Substitutions in a minibinder for a Neorhizobium DUF982 protein

The target is a DUF982 domain-containing protein from Neorhizobium, possibly a single domain of it.

Target sequence: MFDPKRWRRPVVYEDENGLRRKVSSTEQASDILTSSWPVNSGEEFLRAHAIFLEVMSGSRPVAEARAAFLRAAEEADLDISGN

Starting minibinder: EEEEEEEDEEDLALKIFEELYELIIDAEATGDTERASFYYHQYQRYFSANSKLGQLFRKYFKKKFKL

Co-folded model of the target and the binder:
Amino acid sequence: MFDPKRWRRPVVYEDENGLRRKVSSTEQASDILTSSWPVNSGEEFLRAHAIFLEVMSGSRPVAEARAAFLRAAEEADLDISGN
Amino acid sequence: EEEEEEEDEEDLALKIFEELYELIIDAEATGDTERASFYYHQYQRYFSANSKLGQLFRKYFKKKFKL
Repeated sequence: MFDPKRWRRPVVYEDENGLRRKVSSTEQASDILTSSWPVNSGEEFLRAHAIFLEVMSGSRPVAEARAAFLRAAEEADLDISGN
Repeated sequence: EEEEEEEDEEDLALKIFEELYELIIDAEATGDTERASFYYHQYQRYFSANSKLGQLFRKYFKKKFKL
């Protein structure tokens, strides 16, 4: 019954260490923001966490999770060009 | 501007805390053990995080459970 809320088009970005990362689902995005994100505050960072929960619960479209991740990444000054 | 961001962040953190708490309760009540596990895992990660979100989670947890 668990649905990770996969994204049709994954996000590929360069993390704070220059390592290329690929994010394919809302579950994965939530995990990344929680455990390996370069910042620990910020409006888009926190908003993304809230949106991920709502998407995982089925109360928001999955596309909003992908968009929220990109906004959080942009806020964190990560390279998301090409998305 | 900086002060507004902190107030917005605290409001967002409370929203995350309350939503996650209710999602765990709902998942357990419906017997959806996989979804309950996901939410509980996320709760533990937020709760233990060395971050503003983690600090607020621990604060709200203490307040909600009278610790």

All structures and binding effects here are model predictions, and experiments might show something different.

1. Binder Glu9, in helix 1, hydrogen-bonds to the backbone of target Gly42 and lies against target Leu46. What does Glu9→Leu do? Result: Predicted binding is weaker, and no reliable bound structure emerges. Leucine cannot make that hydrogen bond, which may be the cost. The starting design stays the current lead, the design each mutant is built from and compared with.

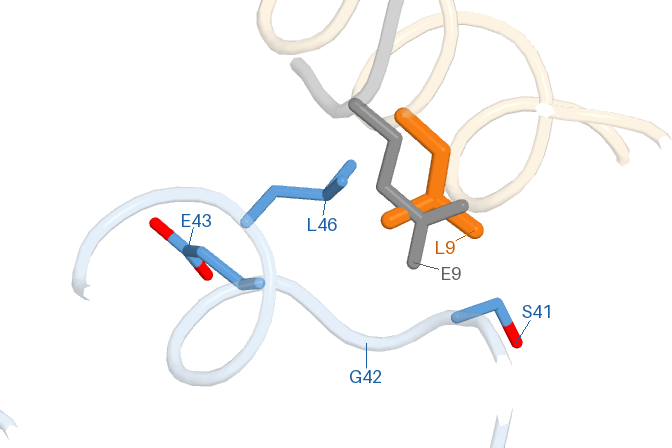
Glu9→Leu near target Gly42 and Leu46, with the old side chain gray, the new one orange and target residues blue. The close-ups each come from a single predicted structure, whose polar contacts are dashed; only those that persist from model to model count as bonds in the text.

2. Binder Ala49 sits in a loop and has no consistent contact with the target. How does Ala49→Arg fare? Result: The substitution is predicted to be deleterious, and the binder's placement becomes uncertain. No lost contact explains this, though a long, charged side chain may be hard to accommodate here.

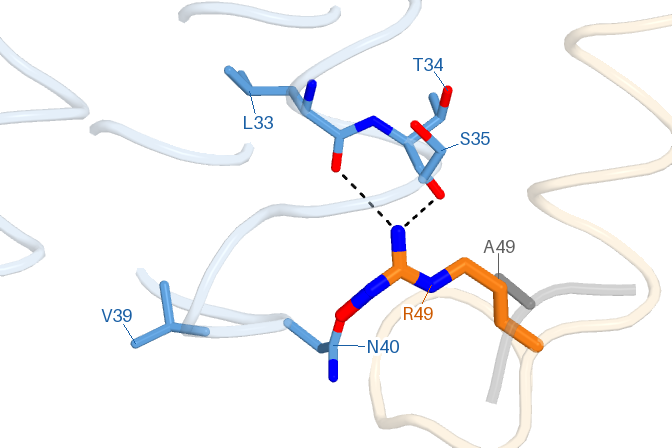
Ala49→Arg near target Thr34, Val39 and Asn40.

3. Binder Leu23, in helix 1, rests against target Leu53 and Ser57. What follows from the change of shape in Leu23→Ile? Result: It is predicted to diminish binding sharply, with no dependable docking. Isoleucine is similarly hydrophobic but branches closer to the backbone, so it may fit this patch less well.

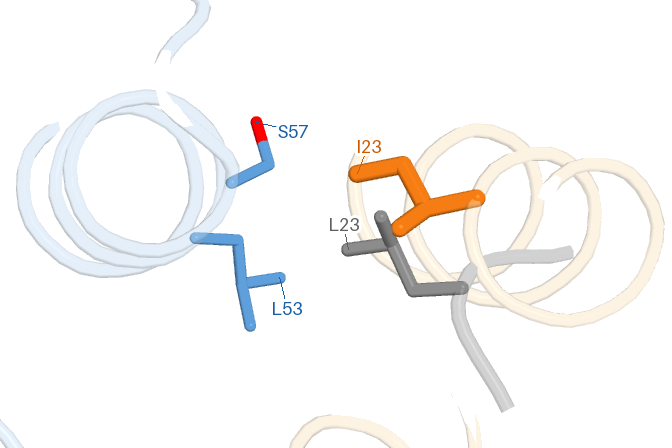
Leu23→Ile beside target Leu53 and Ser57.

4. Binder Asp32, in a loop, grazes target Met1, while binder Lys52, in helix 3, brushes target Asn40 and Ser41. What happens with Asp32→Trp and Lys52→Met together? Result: The pair is strongly disfavored by the calculation, which finds no convincing complex. Both put hydrophobic groups at the rim, where water may suit charges better, but their effects cannot be separated.

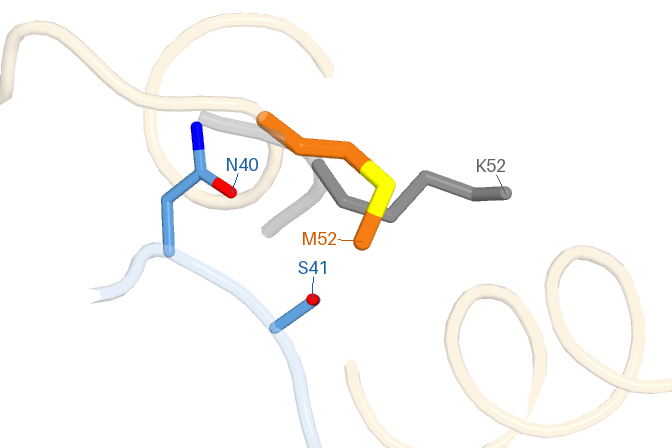
Lys52→Met beside target Asn40 and Ser41.

5. Back at binder Leu23, which touches target Leu53 and Ser57, what is the effect of Leu23→Tyr? Result: It is predicted to boost binding greatly. Tyr23 keeps both contacts and also reaches target Glu54. Elsewhere, binder Tyr39 gains a hydrogen bond to the backbone of target Leu53, and binder Lys15 settles against target Ala50, clear of the like-charged target Arg60. The broad ring probably covers this helix surface better than leucine or isoleucine. This mutant becomes the current lead.

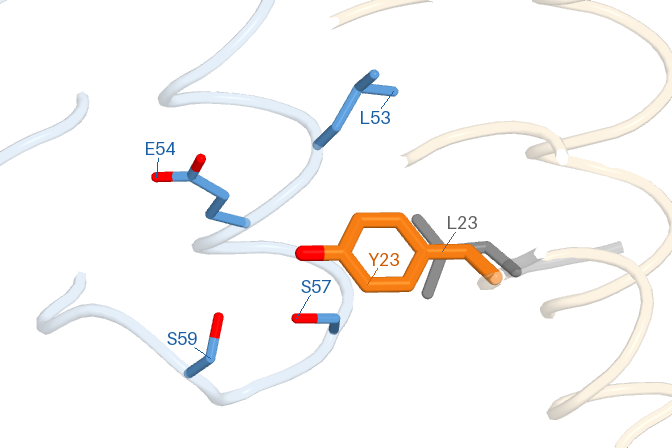
Leu23→Tyr with target Leu53, Glu54, Ser57 and Ser59.

6. Binder Leu12, in helix 1, nestles among target Glu43, Leu46 and Arg47, and the binder's own Leu53, in helix 3, also meets target Leu46. How do Leu12→Glu and Leu53→Val fare together? Result: They are predicted to destabilize the complex severely, and no trustworthy arrangement remains. Glutamate brings a negative charge close to target Glu43 and valine has less reach, so either could spoil the hydrophobic cover over target Leu46.

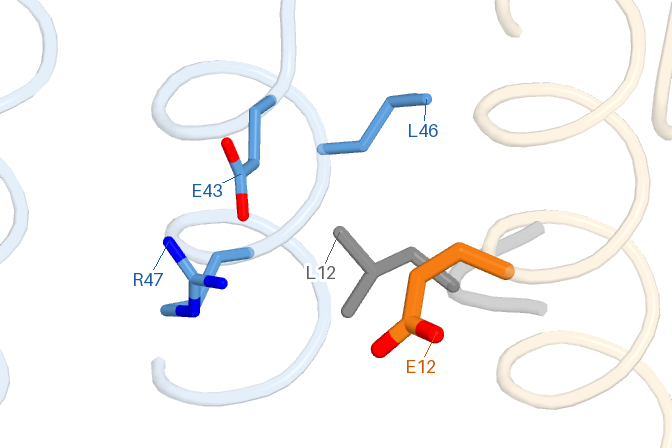
Leu12→Glu among target Glu43, Leu46 and Arg47.

7. Binder Asp8, in helix 1, lies near the like-charged target Glu43. Binder Arg45, in helix 2, forms a salt bridge with target Asp31, hydrogen-bonds to its backbone and to target Ser35, and touches target Thr34. What comes of two charge reversals, Asp8→Lys and Arg45→Glu? Result: The pair is predicted to be beneficial. Lys8 only skims target Glu43, and Glu45 keeps just the Thr34 contact. Relief of repulsion at position 8 may outweigh the lost bonds, but neither substitution is tested alone. Both join Tyr23 in the current lead.

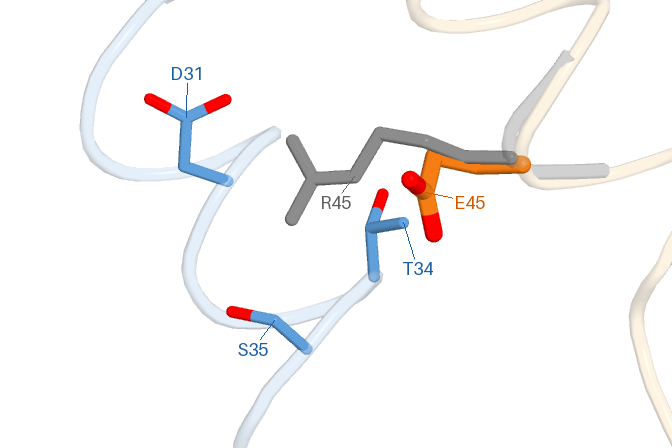
Arg45→Glu near target Asp31, Thr34 and Ser35.

8. Binder Tyr23 covers target Leu53, Glu54 and Ser57. Binder Tyr39, in helix 2, hydrogen-bonds to the backbone of target Leu53 and Ser57 and leans on target Leu53 and Met56. What do Tyr23→Lys and Tyr39→Gly do? Result: Predicted binding is far weaker, with no well-defined complex. Two rings leave the same patch at once, and glycine may also loosen the binder's helix.

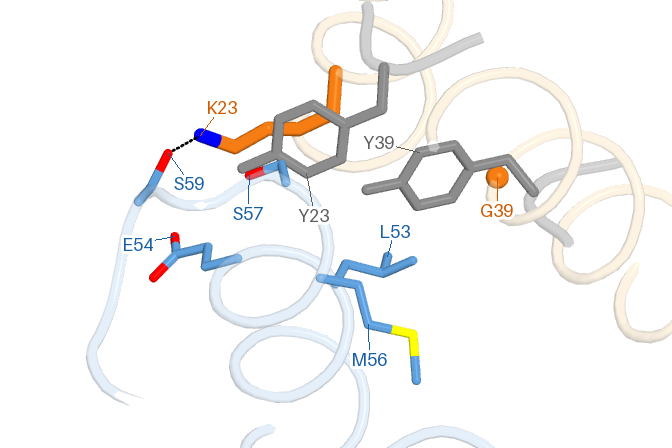
Tyr23→Lys and Tyr39→Gly around target Leu53, Glu54, Met56 and Ser57.

9. Binder Leu12 touches target Glu43, Leu46 and Arg47, and binder Leu20, further along helix 1, touches target Leu53. What is the outcome of Leu12→Met with Leu20→Ala? Result: The calculation strongly disfavors the pair and cannot place the binder reliably. Methionine is more flexible than leucine and alanine is much smaller, so either may loosen the hydrophobic fit.

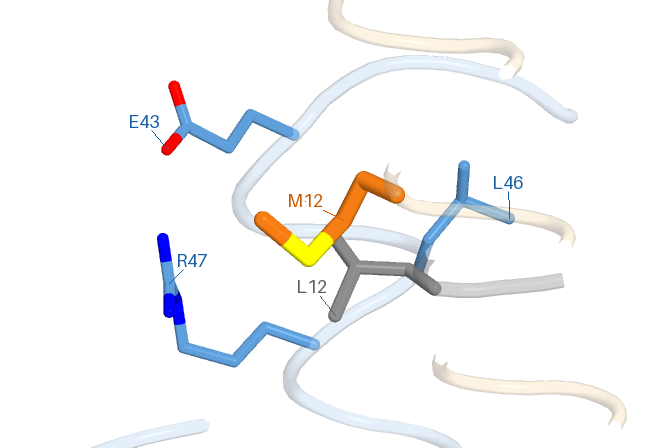
Leu12→Met among target Glu43, Leu46 and Arg47.

10. Binder Glu19, in helix 1, lies against target Glu54, although both are negative. How does Glu19→Arg change things? Result: It is predicted to diminish binding greatly. Arg19 does form a salt bridge with target Glu54, so the contacts do not explain the outcome. An attractive charge pair alone is no guarantee of a better design.

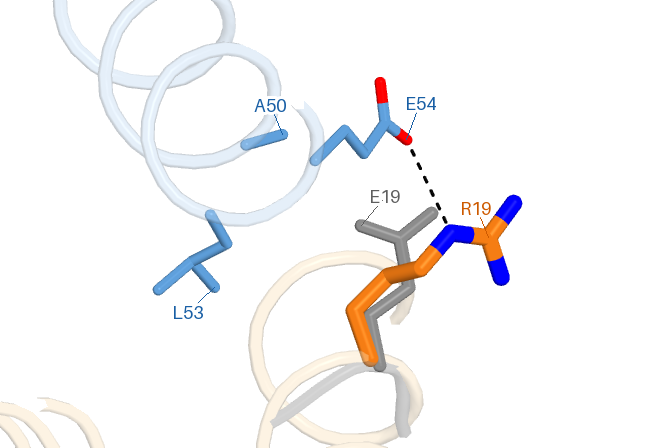
Glu19→Arg near target Ala50, Leu53 and Glu54.

11. Binder Glu19 abuts target Glu54, while binder Glu34, in helix 2, touches target Phe2 and hydrogen-bonds to its backbone. What about Glu19→Tyr with Glu34→Tyr? Result: The pair is predicted to be roughly neutral. Tyr19 meets target Ala50 and hydrogen-bonds to Glu54, and Tyr34 spreads over target Phe2, Asp3 and Pro4 and hydrogen-bonds to Glu27. However, the Phe2 backbone bond is gone, and binder Lys15 loses its contact with target Ala50 and its salt bridge to Glu54. Gains and losses may cancel, and the current lead is unchanged.

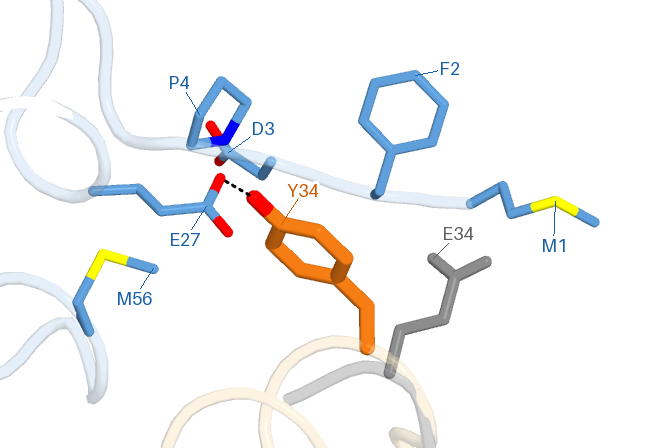
Glu34→Tyr near target Phe2, Asp3, Pro4 and Glu27.

12. Binder Ser51, in the loop before helix 3, sits against target Asn40. What does Ser51→Glu bring? Result: It is predicted to be highly deleterious. Glu51 finds no lasting partner, and the binder shifts. Binder Leu20 and Tyr23 gain contacts around target Glu54, but binder Glu9 leaves target Gly42 and binder Leu12 leaves target Arg47. This loop position may suit a small, uncharged side chain.

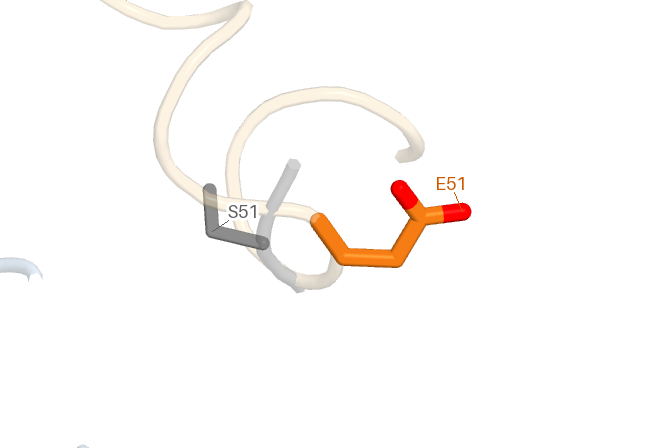
Ser51→Glu, with the earlier binder superimposed on the mutant's pose and no target residue near enough to draw.

13. Binder Tyr39 contacts target Leu53 and Met56 and hydrogen-bonds to the backbone of target Leu53 and Ser57. What happens with another aromatic residue, Tyr39→Trp? Result: Predicted binding is much weaker, and the docking becomes unreliable. Tryptophan is bulkier and lacks the hydroxyl, which suggests that this site depends on tyrosine's particular reach and bonding geometry.

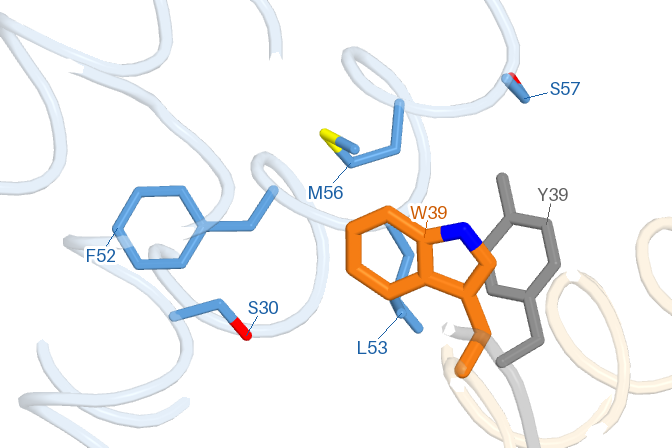
Tyr39→Trp, overlaid on the earlier design's pose, near target Leu53, Met56 and Ser57.

14. Binder Glu9 still bonds to the backbone of target Gly42 and touches target Leu46. How does Glu9→Leu fare now that Lys8, Tyr23 and Glu45 are present? Result: It is predicted to destabilize the complex markedly. Leu9 lies against target Gly42, Glu43 and Leu46, but the hydrogen bond is lost. Binder Lys8 moves against target Glu43 and near the like-charged Arg47, and binder His41 gains a hydrogen bond to target Asp31. Meanwhile, binder Lys15 loses target Ala50 and Glu54, and binder Glu34 no longer rests on target Phe2. The Glu9 bond may help keep the whole binder aligned.

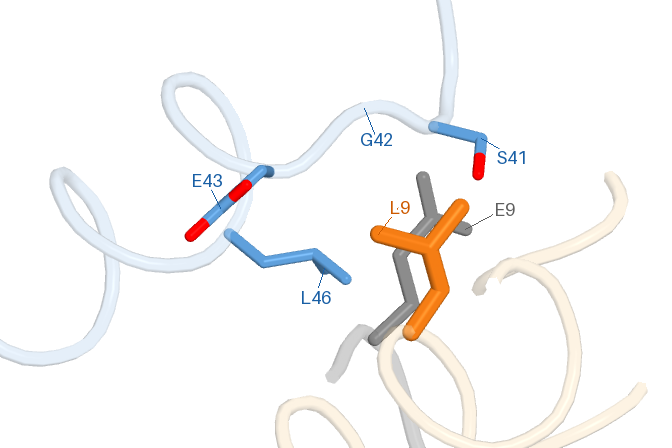
Glu9→Leu beside target Gly42, Glu43 and Leu46.

15. Binder Phe38, in helix 2, lies among target Phe2, Glu27, Ser30 and Met56. What is the effect of Phe38→Trp? Result: Predicted binding is about the same. Trp38 keeps those neighbors and adds target Leu53, while binder Gln42 loses its hydrogen bond to target Thr34. The site seems to have room for either ring, and the current lead keeps phenylalanine.

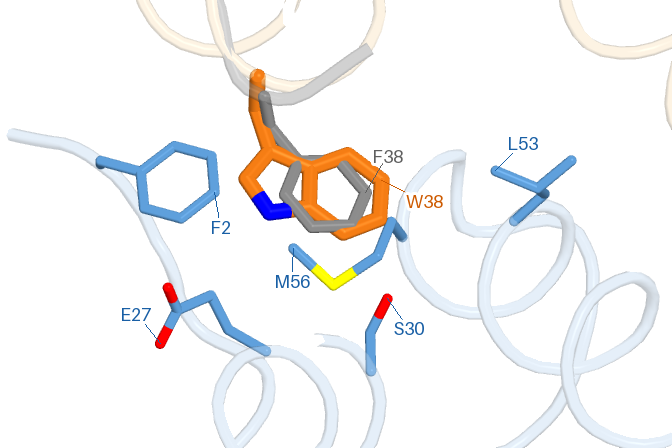
Phe38→Trp among target Phe2, Glu27, Ser30, Leu53 and Met56.

16. Binder Arg35, in helix 2, lightly touches target Phe2, Met56 and Ser57, and binder Tyr39 bonds to the backbone of target Leu53 and Ser57. What follows from Arg35→Gln with Tyr39→Ser? Result: The pair is predicted to be very deleterious, with no credible bound structure. Serine keeps a hydroxyl but is probably too short to reach tyrosine's partners. The change at position 35 may also contribute.

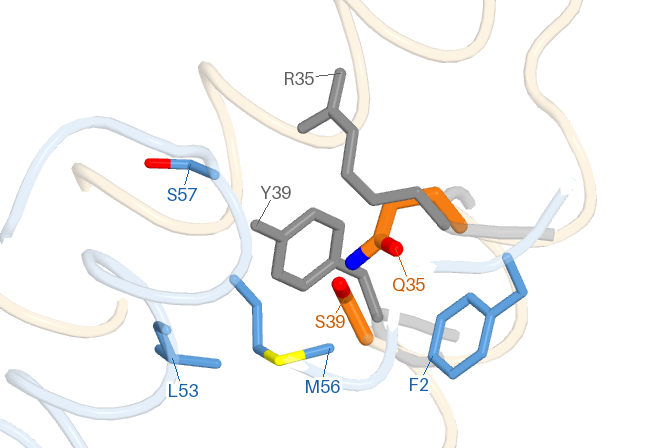
Tyr39→Ser and Arg35→Gln, overlaid on the earlier design's pose, near target Phe2, Leu53, Met56 and Ser57.

17. Binder Lys15, in helix 1, touches target Ala50 and forms a salt bridge with target Glu54. Binder Tyr46, in helix 2, rests on and hydrogen-bonds to target His49. How do Lys15→Ser and Tyr46→Met fare? Result: They are predicted to diminish binding substantially. Ser15 has no regular target contact, and Met46 touches His49 without the hydrogen bond. Binder Glu19, Tyr39 and Leu53 also lose contacts. Either missing polar link could be responsible.

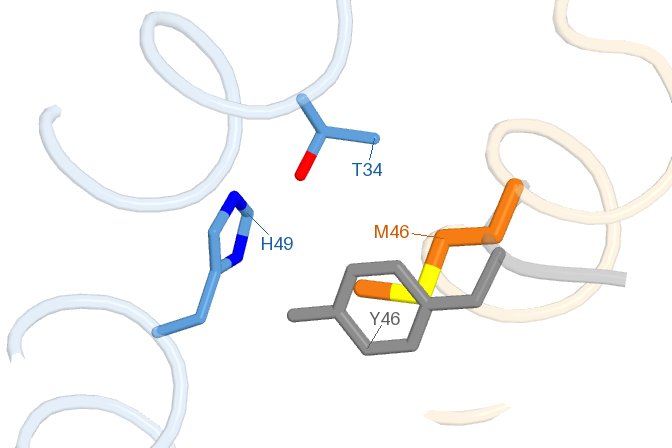
Tyr46→Met near target Thr34 and His49.

18. Binder Lys15 spans target Ala50 and Glu54, and binder Arg35 skims target Phe2, Met56 and Ser57. What do Lys15→Asn and Arg35→His do? Result: Predicted binding is far weaker. Asn15 only grazes target Ala50, and His35 only grazes target Glu27. Binder Tyr23 loses target Glu54, and binder Phe38 loses target Ser30. Like serine, asparagine lacks lysine's length and charge, a plausible shared cause, although neither is tested alone.

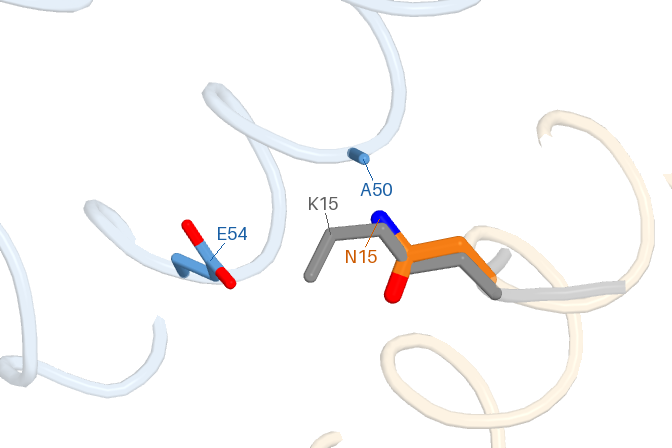
Lys15→Asn near target Ala50 and Glu54.

19. Binder Glu9 bonds to the backbone of target Gly42, and binder Gln42, in helix 2, hydrogen-bonds to target Ser30 and Thr34. What comes of Glu9→Leu with Gln42→Leu? Result: The calculation strongly disfavors the pair and leaves the binder's position unresolved. Neither leucine can replace the hydrogen bonds. Glu9→Leu alone is already predicted to be very deleterious, so the share due to position 42 is unknown.

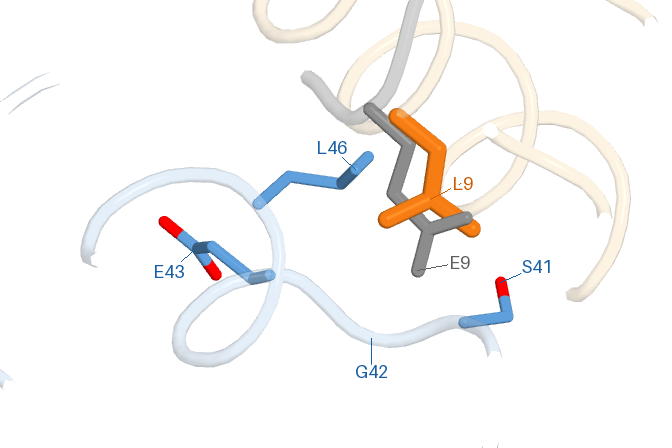
Glu9→Leu near target Ser41, Gly42, Glu43 and Leu46.

The best design overall is mutant 7, which carries Asp8→Lys, Leu23→Tyr and Arg45→Glu. Its interface is modelled with confidence, and its predicted binding is far stronger than that of the starting design.

Final sequence: EEEEEEEKEEDLALKIFEELYEYIIDAEATGDTERASFYYHQYQEYFSANSKLGQLFRKYFKKKFKL

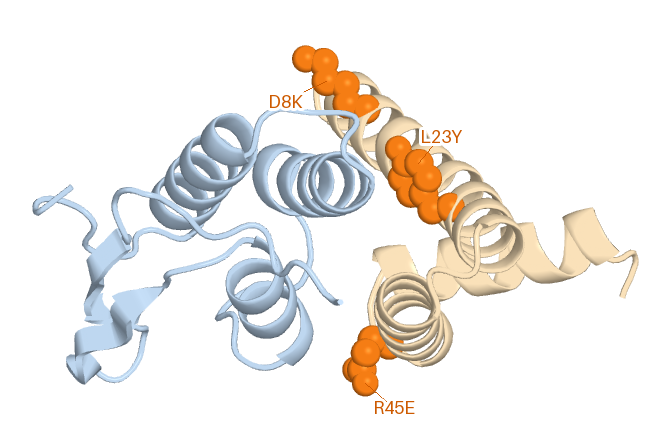
The final complex, with the target pale blue, the binder pale orange and the side chains that differ from the start as orange spheres.

For this target, the predictions favor close cover of the helix that runs from its Glu43 to its Ser57. Binder Leu12, Ile16, Leu20 and Leu53 supply hydrophobic side chains around target Leu46, Ala50 and Leu53. Near the end of that helix, tyrosine is favored at binder position 23, the clearest single gain, and at position 39, where it bonds to the target backbone. Binder position 38 accepts phenylalanine or tryptophan beside target Phe2 and Met56.

The predictions also favor polar groups with the right reach, especially binder Glu9 at the backbone of target Gly42. Binder Lys15 with target Glu54, binder Gln42 with target Ser30 and Thr34, and binder Tyr46 with target His49 look worth keeping, though they are changed only in double mutants. Likewise, binder Lys8 and Glu45 are supported only as a pair.

In the binder, the calculations argue against leucine at 9, arginine at 19, isoleucine at 23, tryptophan at 39, and long charged residues at loop positions 49 and 51. Mutants that shorten Lys15, Leu20 or Tyr39 are also disfavored. An extra contact or salt bridge is not enough by itself, and changes are best judged by their predicted effect on the whole interface.